Editing a minibinder against a DUF4304 protein

The target is a DUF4304 domain-containing protein from Chryseolinea, possibly a single domain of it.

Target sequence: MFSIEAKEALIENLAPFLEAYGFKYREEPPGLCFWKARDGDSIDFFFQVLSGGDYLISPFHISISKVEEVLHSLFQKFEISAKPITVSYQLGETMMAMHQLRKEGAPIPAVMEKFKSSFKAQMYQRCLDLLDIDEVYNVLGDYYKPKEKGITMGGSGIPRRLRFLTICMLCNDLENFDVTLRKFNEDPRAYESSPENHKELFEEGIKLIRRIKVG

Starting minibinder: MEKLFDASWEVQQIIDEATAEEIEKLIKSYLDTKEEQKFALRIIIAYYRHLGSEKPIKMLEDIIKKI

The predicted pose of the binder on its target:
């Protein structure tokens, strides 16, 4: 659990700022979750205060309903319980600057001023950009080597592969869908670390994704 | 210095396909000290805990113990 003083400082300092941008917050032990929803899509992130005054801030987690709706029932069938996050975004230079201030002993309000400044100047708009599936696809491009640092496909394992293939299809890029699918079929490594039924998950997912109609 | 979060991001790109040895090699190629290496892995662990994806966490924790 985090200290009452640190939690109060975070709420006092950050909550009014983020509420002006339409974010709500709730306690989600062991931390605070800030979230904003729009037309089925969402942006959220998690702030955790650790013992000794240390703390962590997650990337912004972006859920695009067009993508997650395609896979929702399939993931339920295979008991995929992780949050339905399409992509995550983190601005490394801001995270490093905040980390350095914390190591120098800066109090929470001072560290949060760096967050607020970067959020206002850059991070919030980038989160809004990433609610657009075409922009997400543009920055991901290649599953194995995304174009933009700090952006990561949501989830892990076979669900992550299926999300990328869903995005290819929704963006009407059948060529990259086929090329990427071939690479996945030739690369068994994700299966080696996955539950045995995830081969069936993948095969059913591909059939589902191929039925997507664009237009 | 952005190397710390660059390293964390790079590990995340390969997390599902890499062995623990490959992840350790990658992190060491970016970061010189054990302290930095462990912190970069702990950042990833925190992210996956938030998402509810426990499997990557165990592998990363095992790497931290070896470093």
């Amino acid at each position: 659990m985090f200290s009452i003083e640190a939690k109060e400082a975070l709420i006092e300092n950050l909550a009014p700022f983020l509420e002006a941008y339409g974010f709500k917050y709730r306690e989600e032990p062991p931390g605070l979750c800030f979230w904003k929803a729009r037309d089925g899509d969402s942006i959220d992130f998690f702030f955790q205060v650790l013992s000794g005054g240390d703390y962590l801030i997650s990337p912004f987690h972006i859920s695009i309903s067009k993508v997650e709706e395609v896979l929702h029932s399939l993931f339920q069938k295979f008991e995929i319980s992780a949050k339905p996050i399409t992509v995550s975004y983190q601005l490394g230079e801001t995270m490093m600057a905040m980390h350095q201030l914390r190591k120098e002993g800066a109090p929470i309000p001072a560290v949060m001023e760096k967050f607020k400044s970067s959020f206002k100047a850059q991070m919030y708009q980038r989160c809004l950009d990433l609610l657009d599936i075409d922009e997400v696809y543009n920055v991901l491009g290649d599953y194995y080597k995304p174009k933009e640092k700090g952006i990561t496909m949501g989830g892990s394992g076979i669900p992550r592969r299926l999300r990328f293939l869903t995005i290819c299809m929704l963006c009407n890029d059948l060529e990259n869908f086929d090329v990427t699918l071939r690479k996945f079929n030739e690369d068994p490594r994700a299966y080696e670390s996955s539950p045995e039924n995830h081969k069936e998950l993948f095969e059913e997912g591909i059939k589902l994704i191929r039925r997507i109609k664009v237009g | 210095m952005e190397k710390l979060f660059d390293a964390s991001w790079e590990v995340q790109q390969i997390i599902d396909e890499a062995t623990a040895e490959e992840i350790e090699k990658l992190i060491k190629s970016y970061l010189d000290t054990k302290e930095e290496q462990k912190f970069a892995l702990r950042i990833i662990i925190a992210y996956y805990r938030h998402l509810g994806s426990e499997k990557p966490i165990k592998m990363l924790e095992d790497i931290i113990k070896k470093i």

Every structure and outcome here comes from a computational prediction, and none from an experiment.

What does D16H do in the binder's first helix?

Result: The modelled interaction gets much weaker. D16 lies against target S156 and G157 and hydrogen bonds to the G157 backbone, whereas histidine keeps only the S156 contact. Binder Q12 and K55 also lose hydrogen bonds. A small carboxylate probably suits this glycine-rich loop better than a bulkier ring. The starting design remains the incumbent, the one each round has to beat.

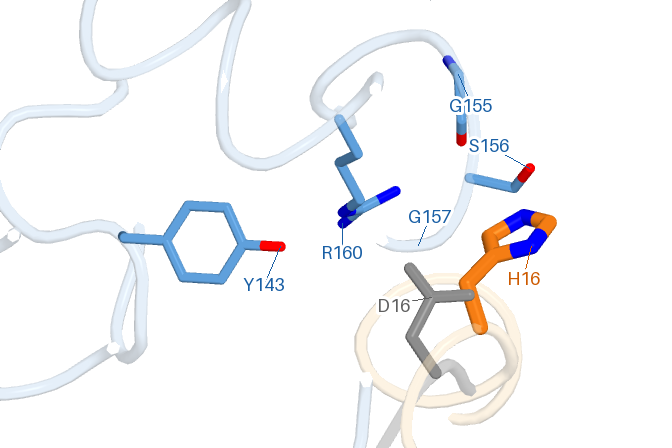
D16H near target S156, G157 and R160, with the old side chain in gray, the new one in orange and target residues in blue. Throughout, dashed lines are the polar contacts of just the one model drawn; only those that persist from model to model count as bonds in the text.

How does Y47Q fare in the third helix?

Result: It is predicted to be tolerated, but brings no gain and is not kept. Tyrosine rests against target S58 and P59 and hydrogen bonds to Q90, while glutamine retains only P59. New contacts from binder F5 to target G92 and binder I43 to target M95 may offset the loss.

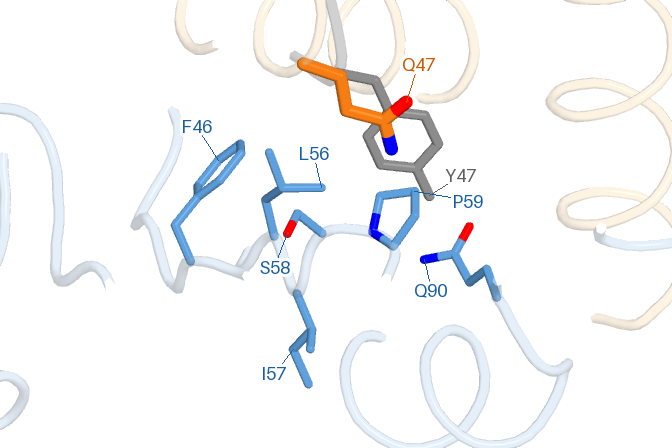
Y47Q with target S58, P59 and Q90.

What about E35I, also in the third helix?

Result: This edit is predicted to be damaging and is dropped. E35 only grazes target K103, and isoleucine finds no lasting partner. Binder Q13 also slips away from target P146. Losing a negative charge near a lysine could matter, though such sparse contacts do not really explain the outcome.

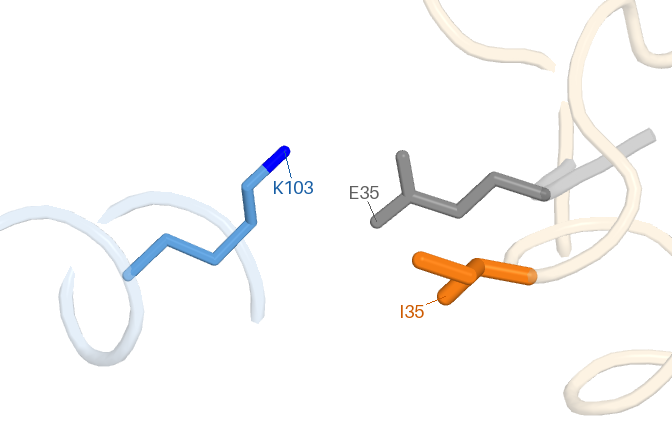
E35I beside target K103.

What happens with F5Y, early in the first helix?

Result: The modelled interaction is essentially unchanged, so the incumbent stays. Phenylalanine sits against target M95 and M96. Tyrosine leaves M96, lies among Q90, L91, G92, M95, K149 and G150, and hydrogen bonds to the Q90 backbone. Binder D6, Q13 and K55 lose contacts meanwhile, which may cancel the benefit.

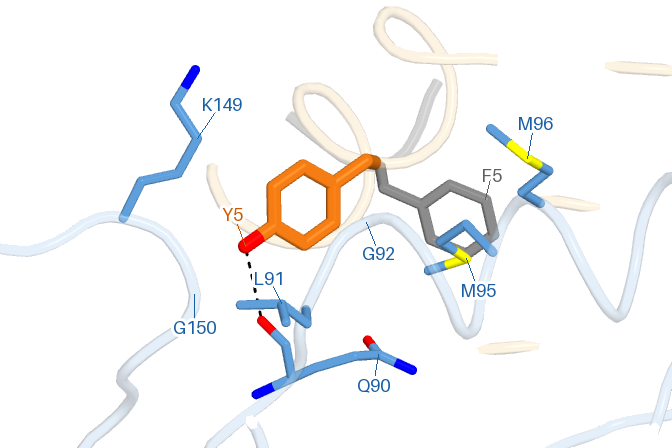
F5Y with target Q90, G92, M95, M96 and K149.

How does E2L + F5Y compare?

Result: The modelled interaction gets weaker, and the pair is set aside. E2 brushes target M96, but leucine has no consistent contact. Y5 now touches Q90, M95 and M96 without its hydrogen bond, and binder Y47 trades a hydrogen bond with target Q90 for one with S88. Since F5Y alone is neutral, suspicion falls on E2L or on the combination.

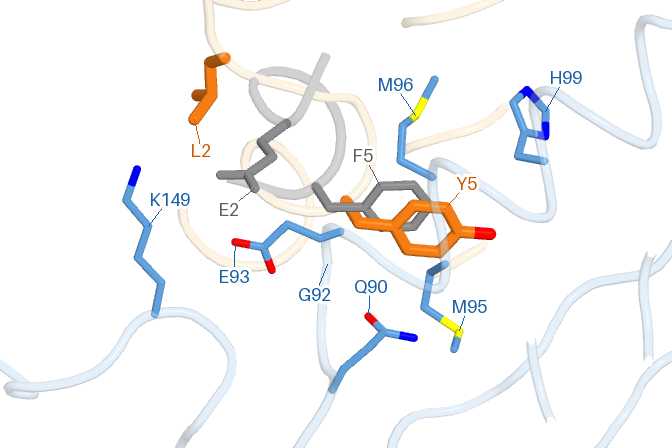
E2L + F5Y near target Q90, M95 and M96.

What comes of E17L + E35I, in the first and third helices?

Result: The pair is predicted to be severely damaging and is discarded. The complex cannot be placed reliably, so there are no new contacts to read. In the incumbent, E17 forms a salt bridge with target R161 and touches R189, though it also sits near the like charge of D187. Leucine cannot form that bridge, which plausibly adds to the cost of E35I.

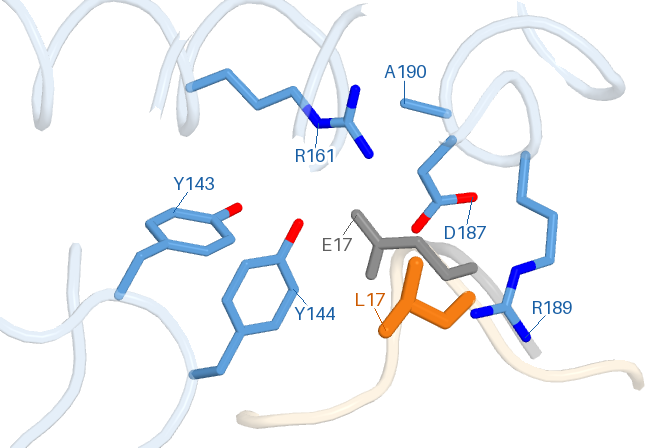
E17L with target R161, D187 and R189.

What is the effect of E2Y + F5L in the first helix?

Result: The modelled interaction weakens sharply, leaving the incumbent in place. The edits replace a glutamate at the edge of target M96 and the ring resting on M95 and M96. The predicted arrangement is too uncertain to show what the replacements do, and this round cannot divide the blame between them.

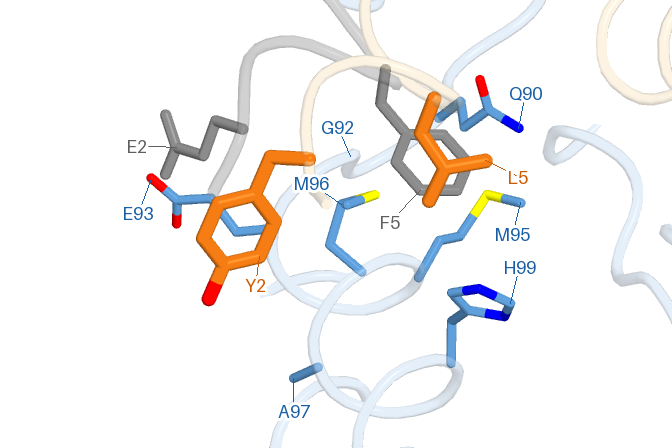
E2Y + F5L near target M95 and M96.

How does the binder respond to E17P + Y48D, in the first and third helices?

Result: These edits are predicted to be damaging and are not retained. Proline touches target R189 and A190 but gives up the salt bridge to R161, and it may also strain the helix. Y48 skims target G155, S156 and R160, while aspartate makes no stable contact. Either change could be responsible.

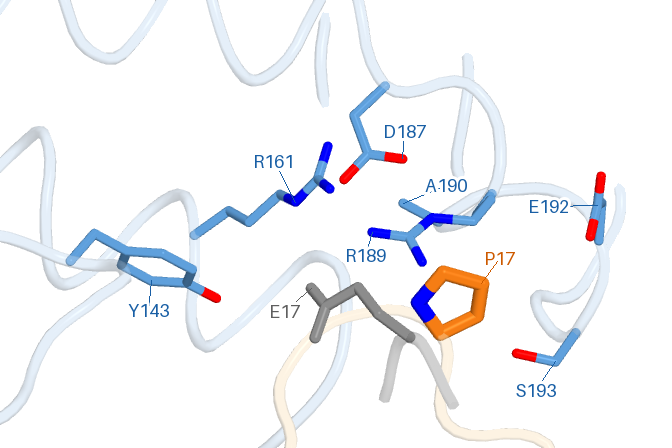
E17P with target R161, R189 and A190.

What does L51Q do at the end of the third helix?

Result: The modelled interaction gets stronger, and this design becomes the incumbent. Leucine touches target H61 and I85. Glutamine lets go of H61, keeps I85 and the backbone-to-backbone hydrogen bond with K83, and adds a hydrogen bond to the G155 backbone. The backbones of binder Q13 and H50 also gain bonds to target R160 and K83, respectively. An amide likely helps because it can engage the loop's polar backbone, which leucine's side chain cannot.

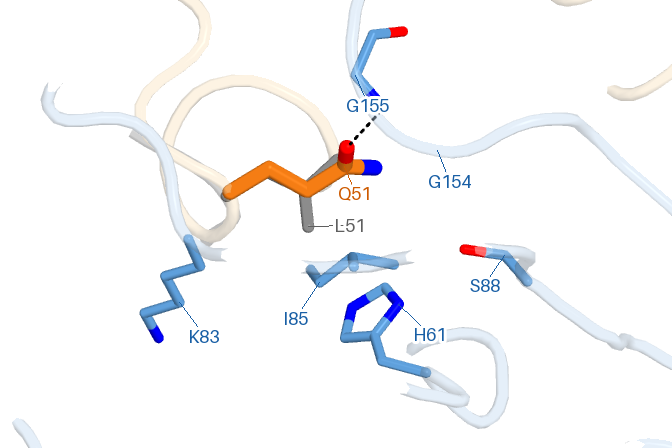
L51Q with target H61, K83, I85 and G155.

With Q51 in place, how does Q12N fare in the first helix?

Result: Shortening this side chain is predicted to be damaging, so Q12 stays. Both residues hydrogen bond to target R160 through their backbone, leaving no local explanation. Elsewhere, binder Y48 gains contacts with target S156 and R160, but the backbone bonds just acquired by Q13 and H50 disappear, as does Q13's contact with target P146. The cost may be indirect.

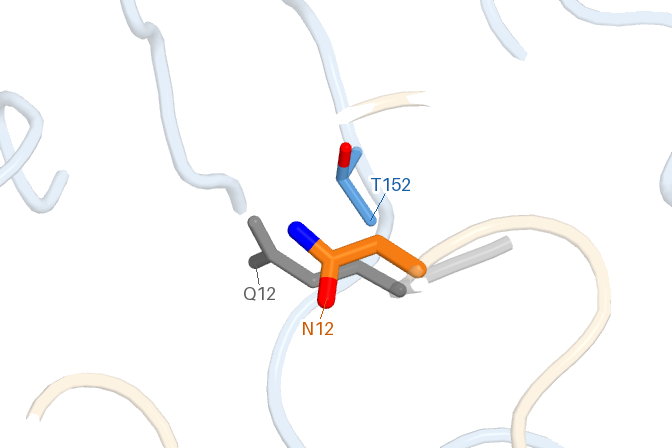
Q12N near target T152.

What happens with Y47R in the third helix?

Result: The modelled interaction gets weaker, and tyrosine is retained. Arginine abandons target L56, S58, P59 and Q90, reaching instead to T152 and the M153 backbone. The tolerated glutamine stayed on P59, so the trouble may be leaving this patch altogether or adding positive charge, more than losing the ring.

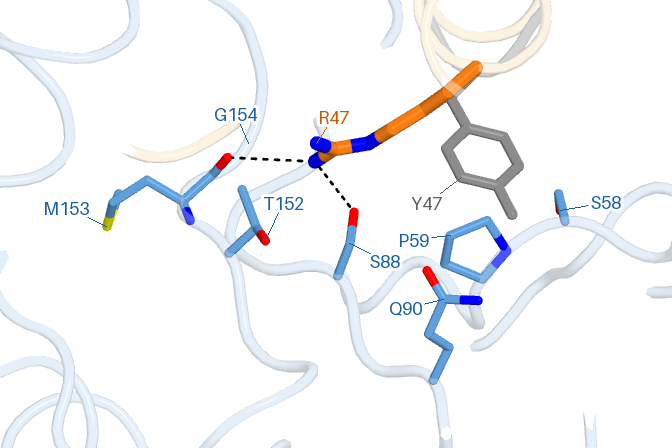
Y47R with target S58, P59, Q90, T152 and M153.

And Y48F + H50L, together in the third helix?

Result: The pair is predicted to be advantageous and joins L51Q in the new incumbent. F48 settles against target S156, which tyrosine only skimmed. H50 hydrogen bonds to target E28 and K83 and touches F46 and H61. Leucine gives up those bonds but fits against F46, Q48 and H61 on the target's strands. Binder Y47 also gains contacts with target Q90 and M95 and a hydrogen bond to the I57 backbone. Better nonpolar packing is a reasonable explanation, though neither edit can be credited alone.

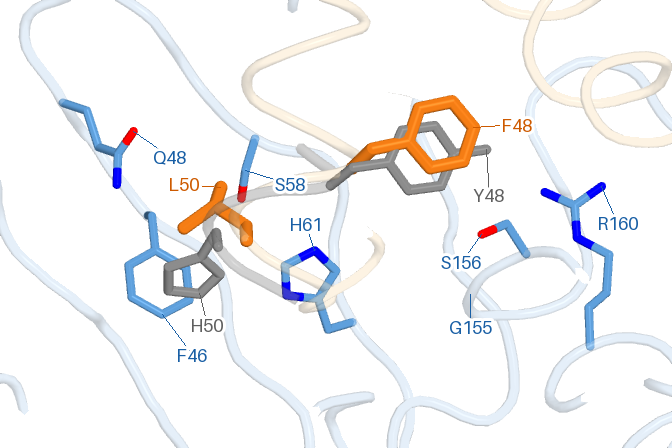
Y48F + H50L with target F46, Q48, H61 and S156.

What follows from L50V + E54D, in the third and fourth helices?

Result: The modelled interaction loses strength, so neither edit is carried forward. Valine reaches target F46 but no longer Q48 or H61. Binder E54 has a marginal contact with target S81, which aspartate does not sustain. Valine's shorter reach is a plausible cause, but the two edits are not separated.

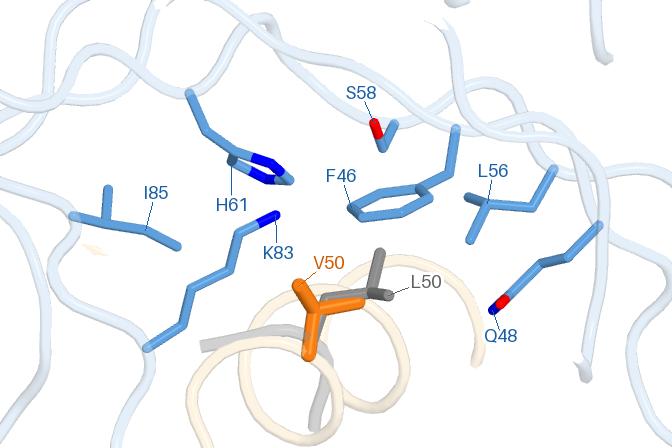
L50V with target F46, Q48 and H61.

What does F5L do by itself in the first helix?

Result: It is predicted to be tolerated, and the incumbent stands. Leucine keeps target Q90, L91, M95 and K149 while losing G92 and G150. Binder E2 gains a salt bridge to K149 and W9 gains contacts, as E17, Y47 and P56 lose some. A ring appears unnecessary here. That hints at E2Y as the problem in the earlier pair, although the surrounding design has since changed.

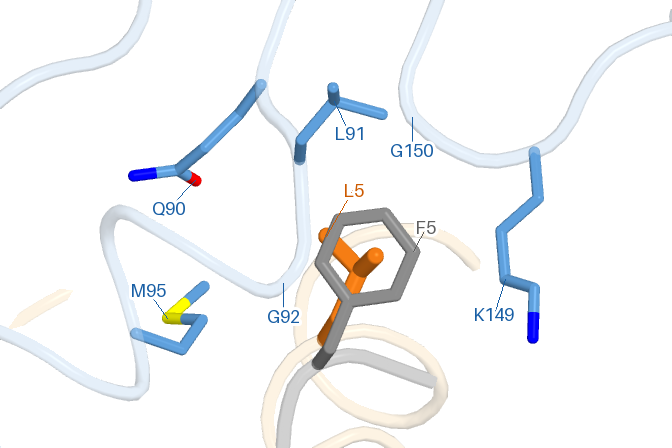
F5L with target Q90, L91, M95 and K149.

How does Q13M + F48W fare, in the first and third helices?

Result: The modelled interaction becomes far weaker, and both edits are dropped. Methionine keeps glutamine's contact with target P146 but loses T152 and the hydrogen bond to the I151 backbone. Tryptophan touches target G155 as well as S156, while binder M1, Y47 and L50 each lose contact with part of the target. The missing hydrogen bond, crowding by the larger ring, or both could be at fault.

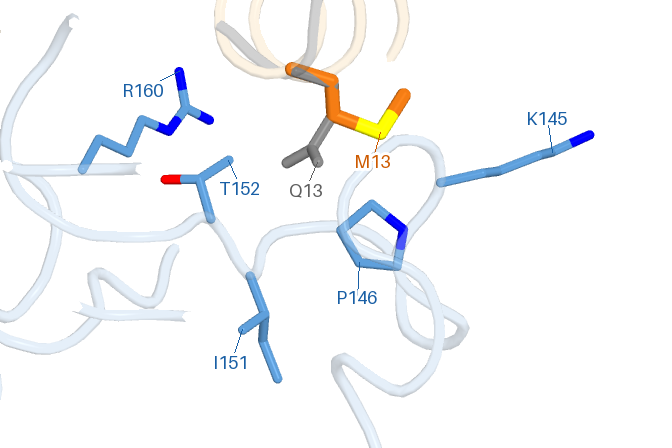
Q13M with target P146, I151 and T152.

The best design overall carries Y48F + H50L + L51Q. Its interface is modelled with confidence, and its predicted interaction is much stronger than that of the starting design.

Final sequence: MEKLFDASWEVQQIIDEATAEEIEKLIKSYLDTKEEQKFALRIIIAYFRLQGSEKPIKMLEDIIKKI

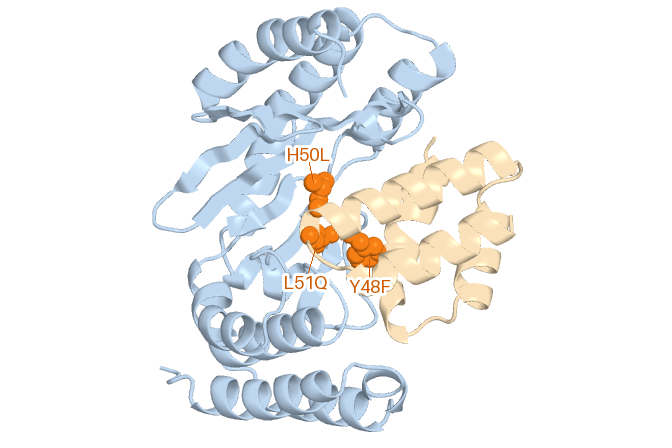
The final complex, with the target in pale blue, the binder in pale orange and side chains that differ from the start as orange spheres.

Along the binder's first helix, the predictions favor a mix of packing and polar contacts. Position 5 accepts phenylalanine, tyrosine or leucine near target M95, and W9 lies against target P146, K149 and G150, though it was never varied. They favor keeping glutamine at 12 and aspartate at 16, which bonds to the target's G157 backbone. Glutamine at 13 and glutamate at 17, partners of target I151 and R161, also look worth keeping, although they were only changed in pairs.

On the third helix, the predictions favor tyrosine at 47 (or glutamine, in the starting design) over target P59, and phenylalanine at 48 together with leucine at 50, against target S156 and F46 respectively. The clearest single gain is glutamine at 51, which reaches the target's G155 backbone. They disfavor histidine at 16, arginine at 47 and, more tentatively, tryptophan at 48 and valine at 50. They also argue against hydrophobic replacements for lightly engaged glutamates: possibly E2, and more clearly E35, which forms a salt bridge with target R102 in the final model.